# A nanobody interface on bacterial RNA pyrophosphohydrolase

The site on bacterial RNA pyrophosphohydrolase posed a mixed chemical problem. A binder had to cover a helix bearing aromatic and acidic side chains while also accommodating the polar groups of a neighbouring strand and loops.

Target sequence: METIRSAISAIVASIQPFDQEESEHIHFTHGWIESGAYLFRTNKPALPLIHLVSYFVVFDQRNNQILLVDHKKSNLWLPPGGHVEPEEDPKETVKREIKEELGIEADFIFDDPIFLTVTNTANCEDAHTDVSLWYVVKGNSDQPLRYDREEFHQIHWYTLDNIPFECSDLHLQRFIHKFVSYLAK

Starting nanobody: DVQLVESGGGLVQPGGSLRLSCAASGFTISEAAMSWFRQAPGKEREFIGAIYFSSGITYYADSEKGRFTISRDNSKNTLYLQMNSLRPEDTAVYYCAAYILSRGYRGRFYDYWGQGTLVTVSS

All structures and binding outcomes were computed, not measured. Residues are numbered sequentially along each chain, not by an antibody scheme. Each mutant was made from, and compared with, the best design so far, called the template.

## CDR2 and CDR3 across the site

For this binder, R106Q+G107F was predicted to hinder binding severely. In CDR3, Arg106 had grazed target Leu76, Asn120, Ala122 and Leu170, and Gly107 had brushed Leu170. The mutant could not be placed reliably. A phenyl ring may have crowded the loop, although neither change was tested alone.

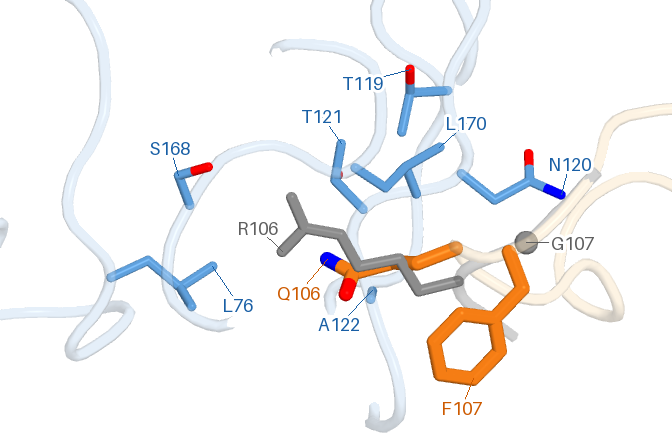
R106Q+G107F near target Asn120, Ala122 and Leu170, with old side chains gray, new ones orange and target residues blue. Dashes in these pictures mark polar contacts in a single prediction; the description keeps to bonds found in a majority of the models.

With Y52Q+Y99T, affinity was expected to fall sharply. CDR2 Tyr52 had hydrogen-bonded to the backbone of target His27 and Phe28 and rested against Phe28, Gly31 and Trp32. CDR3 Tyr99 had met target Phe28, Ile50 and Thr129, with hydrogen bonds to Asn120 and Thr129. No credible complex formed, plausibly because both rings around Phe28 were gone.

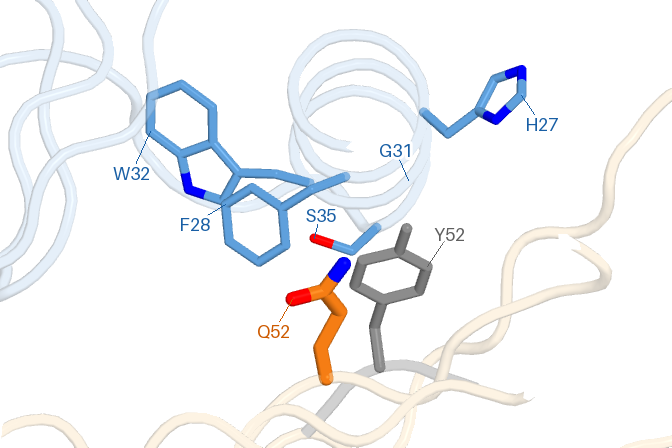
Y52Q beside target His27, Phe28, Gly31 and Trp32.

Mutant Y52H+R103H had much lower predicted affinity than the template. CDR3 Arg103 had made no lasting target contact, so the loss of binder Tyr52 was the likelier reason that the binding mode became uncertain.

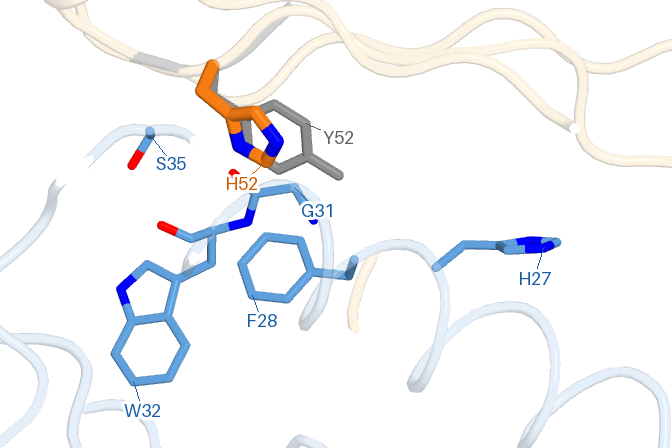
Y52H, laid onto the template's pose, near target His27, Phe28 and Trp32.

F53V+D111H gave a large predicted affinity loss. CDR2 Phe53 had lain against target Phe28 and Ile50, whereas CDR3 Asp111 had only skimmed target Asn120. The mutant lacked a dependable placement. Valine may have been too short for the hydrophobic patch, but the histidine could also have contributed.

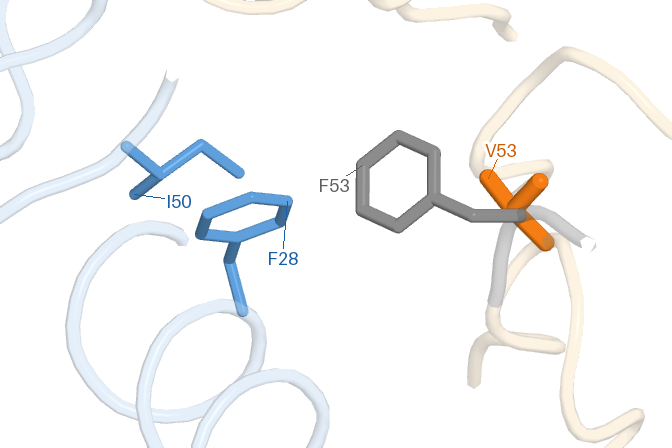
F53V next to target Phe28 and Ile50.

As a result of I57K+Y99S, modelled affinity decreased greatly. CDR2 Ile57 had contacted Glu34 and Ser35 of the target helix, and no trustworthy complex showed where the lysine went. Serine was probably too small to replace binder Tyr99 against target Phe28, though the two effects were not separated.

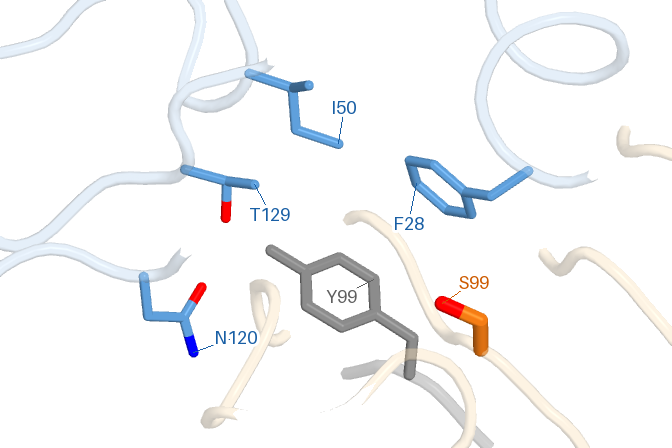
Y99S among target Phe28, Ile50, Asn120 and Thr129.

## Around target Phe28

A33R was predicted to hinder binding strongly. CDR1 Ala33 had sat just within reach of target Phe28, and the arginine mutant found no well-defined fit. A long, charged side chain probably could not be housed beside that ring.

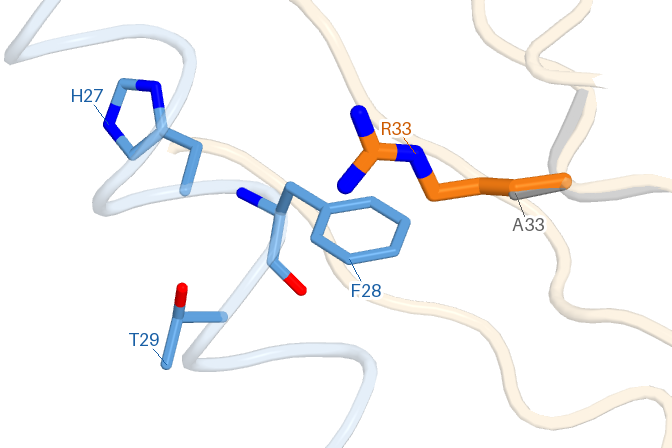
A33R, superimposed on the template's pose, by target His27, Phe28 and Thr29.

With Y99L, affinity was expected to rise, and this mutant became the template. Leu99 kept the CDR3 contact with target Phe28 but gave up the tyrosine's contacts with Ile50 and Thr129 and its hydrogen bonds to Asn120 and Thr129. Binder Phe109 gained contact with target Glu24. Those hydrogen bonds were thus dispensable, and a compact nonpolar side chain may have let the loop settle better.

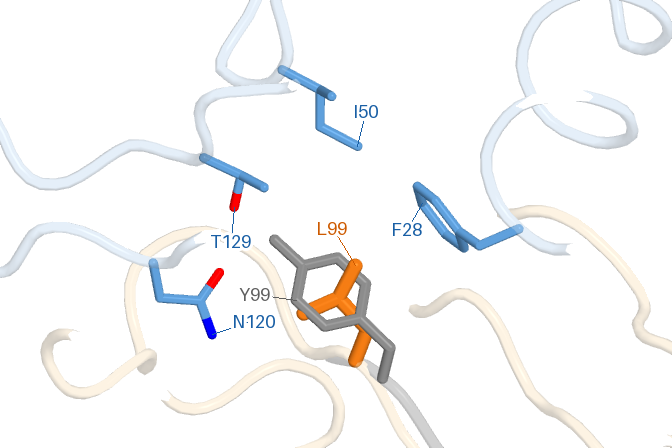
Y99L with target Phe28, Ile50, Asn120 and Thr129.

Mutant Y52H showed a steep drop in computed affinity relative to the new template. Binder Tyr52 had hydrogen-bonded to the backbone of target Phe28 and covered Phe28, Gly31, Trp32 and Ser35. Histidine alone was enough to leave the complex ill-defined, suggesting that its shorter, more polar ring could neither reach the backbone nor cover the same surface.

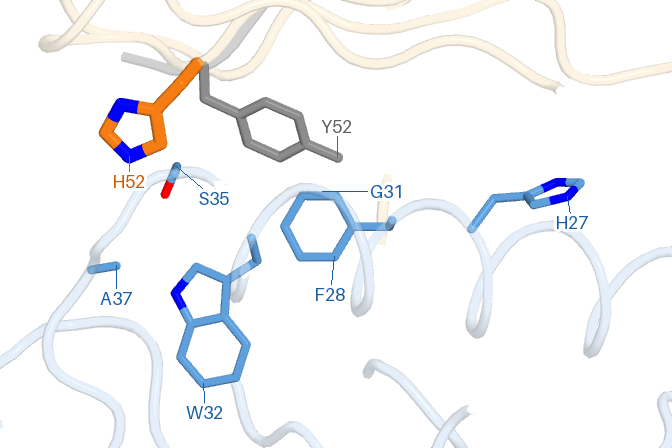
Y52H, overlaid on the template's pose, against target Phe28, Gly31, Trp32 and Ser35.

## The helix edge and the Leu170 side of the target

I57K+R106G gave a predicted affinity gain, and both changes were carried forward. Lys57 in CDR2 touched target Ser35, as isoleucine had. In CDR3, Gly106 had only glancing contact with target Ala122 and Leu170, where arginine had grazed Leu76, Asn120 and Leu170. Binder Phe53 lost target Ile50, and binder Phe109 lost target Glu24. These contacts did not explain the gain, and neither change could be credited alone.

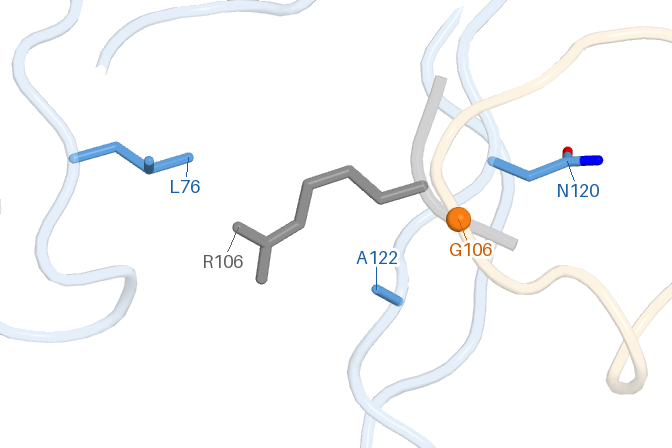
R106G near target Leu76, Asn120 and Ala122.

Following S55G+R108L, modelled affinity decreased sharply. CDR2 Ser55 had scarcely met target Ser35. CDR3 Arg108, however, had formed a salt bridge with target Glu21, made a backbone hydrogen bond to Asn120 and leaned on Leu170. The mutant had no reliable orientation, perhaps through loss of the charge pair, although glycine could also have loosened CDR2.

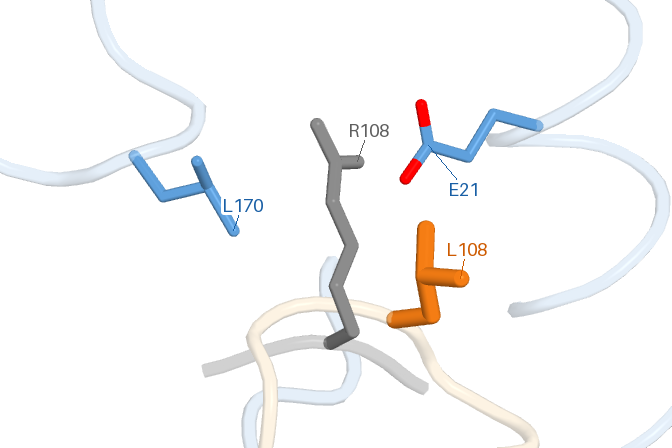
R108L, placed on the template's pose, with target Glu21 and Leu170.

For this binder, Y52V+K57N was predicted to impair binding greatly. Both changes lay in CDR2, where Tyr52 had spanned the target helix and Lys57 had met target Ser35. No convincing complex remained. Valine lacks both ring and hydroxyl, so the result fitted a need for Tyr52, without excluding an effect of the asparagine.

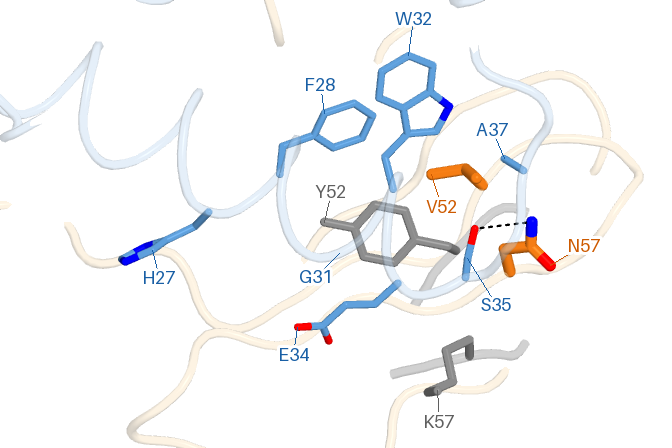
Y52V+K57N along target Phe28, Gly31, Trp32 and Ser35.

When the binder carried Y59H, its affinity was expected to fall. CDR2 Tyr59 had rested on target His27, His30, Gly31 and Glu34. His59 hydrogen-bonded to His27 and kept all of these but Glu34. Binder Phe53 regained target Ile50, while binder Tyr52 lost target Ser35. The larger ring's coverage of the helix apparently mattered more than the added hydrogen bond.

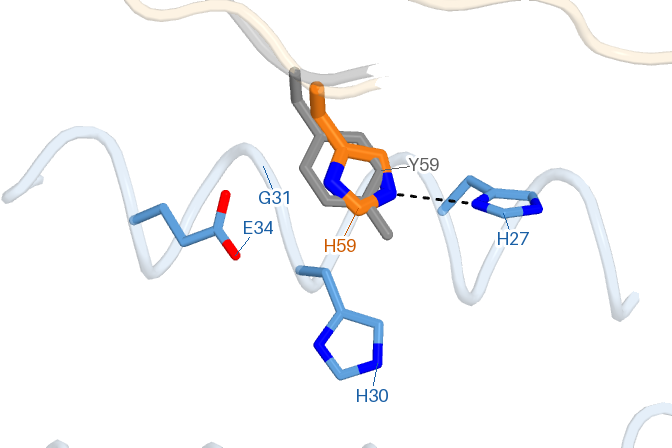
Y59H facing target His27, His30, Gly31 and Glu34.

## CDR3 beside target Asn120

Mutant G104T+Y110W had far lower computed affinity than the template. Binder Gly104 had lightly touched target Asn120, Ala122 and Ala127, and binder Tyr110 had grazed target Phe28. The mutant could not be positioned with confidence. Both changes added bulk, and either might have distorted the loop.

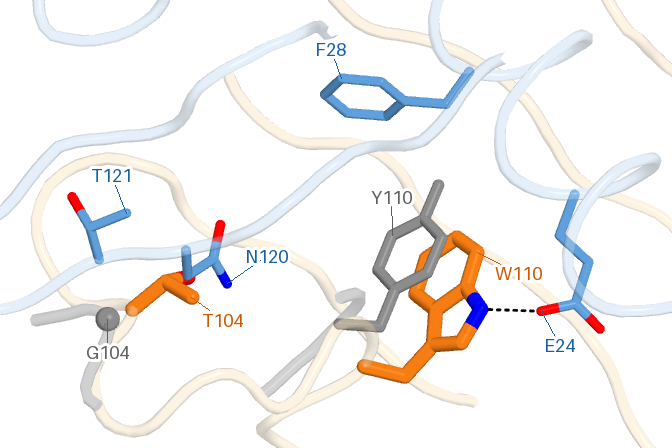
G104T+Y110W near target Glu24, Phe28, Asn120 and Thr121.

G107L+Y110N produced a large predicted affinity loss. In this template, binder Gly107 had made a backbone-to-backbone hydrogen bond with target Asn120, while binder Tyr110 lay at the fringe of target Phe28. No settled binding mode emerged. A side chain at 107 may have blocked the close backbone approach, consistent with the earlier mutant containing G107F, but neither isolated that position.

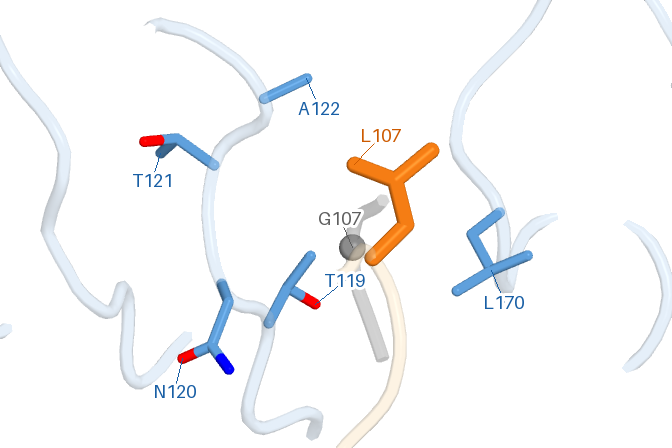
G107L beside target Thr119, Asn120, Thr121 and Leu170.

As a result of Y105Q+G106Y, predicted affinity increased, and the mutant became the template. Binder Tyr105 had only skimmed target Asn120, Ala122 and Cys124, whereas Gln105 made a backbone hydrogen bond to Asn120. Binder Tyr106 lay against target Thr121, Ala122 and Leu170, a surface that glycine had hardly used. The hydrogen bond, the added packing or both could have been responsible.

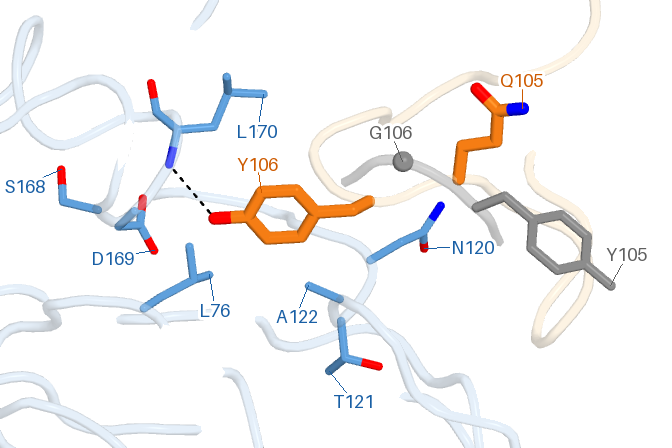
Y105Q+G106Y with target Asn120, Thr121, Ala122 and Leu170.

L99R was predicted to hinder binding severely. Binder Leu99 had sat against target Phe28, and arginine left no dependable complex. Burying a charge in this nonpolar contact was the probable cost.

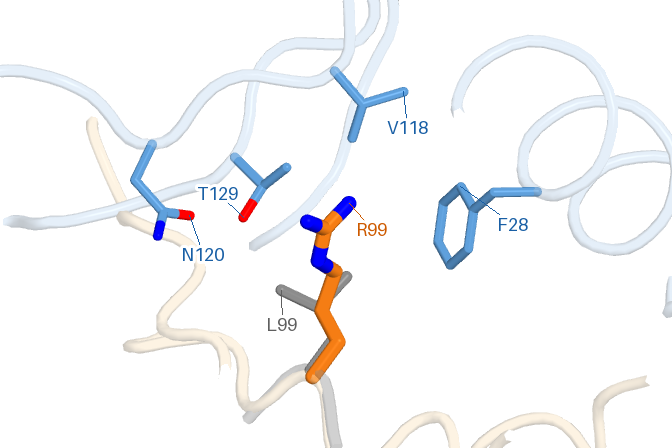
L99R, laid onto the template's pose, among target Phe28, Val118, Asn120 and Thr129.

With G104E, affinity was expected to fall steeply. Binder Gly104 had only brushed target Asn120, too slight a contact to explain why the mutant could not be placed reliably. The loop may have needed glycine's small size or backbone freedom, which would also fit the mutant containing G104T.

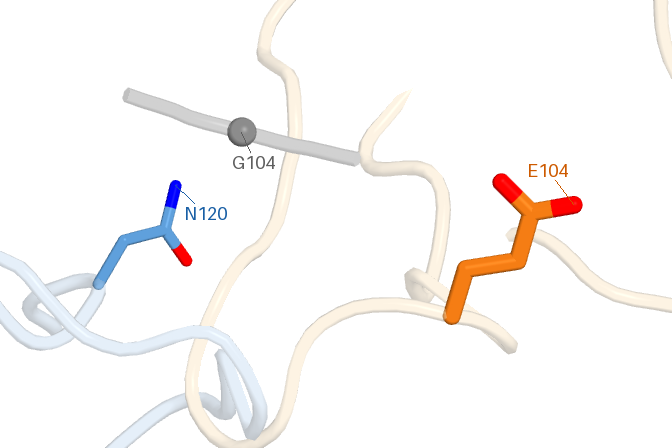
G104E, superimposed on the template's pose, next to target Asn120.

## The whole interface

The best design overall carried I57K+Y99L+Y105Q+R106Y. It was predicted to bind far better than the starting nanobody, and its interface was modelled with confidence.

Final sequence: DVQLVESGGGLVQPGGSLRLSCAASGFTISEAAMSWFRQAPGKEREFIGAIYFSSGKTYYADSEKGRFTISRDNSKNTLYLQMNSLRPEDTAVYYCAALILSRGQYGRFYDYWGQGTLVTVSS

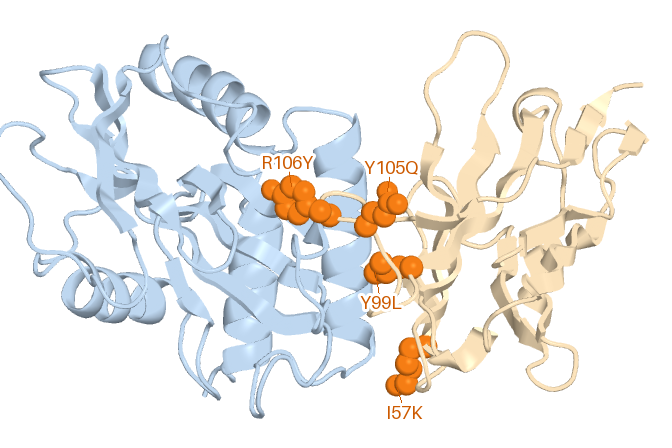
The final complex, with the target pale blue, the binder pale orange and side chains that differ from the start as orange spheres.

The predictions favored a binder that surrounded target Phe28 with aromatic and nonpolar side chains: Tyr52, Phe53, Leu99 and Phe109. Single changes supported tyrosine over histidine at binder positions 52 and 59, and leucine over tyrosine or arginine at 99. Binder Leu101 covered target Leu49 and Ile50, and framework Phe37, Glu44, Arg45 and Phe47 met target Gln20, Glu24 and His27, although none of these binder positions was varied.

Beside the strand, the favored CDR3 hydrogen-bonded to target Asn120 through Asp111 and the backbone of Gln105, Gly107 and Arg108, and set Tyr106 over target Thr121, Ala122 and Leu170. The predictions argued against arginine next to target Phe28, smaller rings along the helix, and replacing binder Gly104. On the weaker evidence of paired changes, they also favored keeping binder Phe53, Gly107 and Arg108.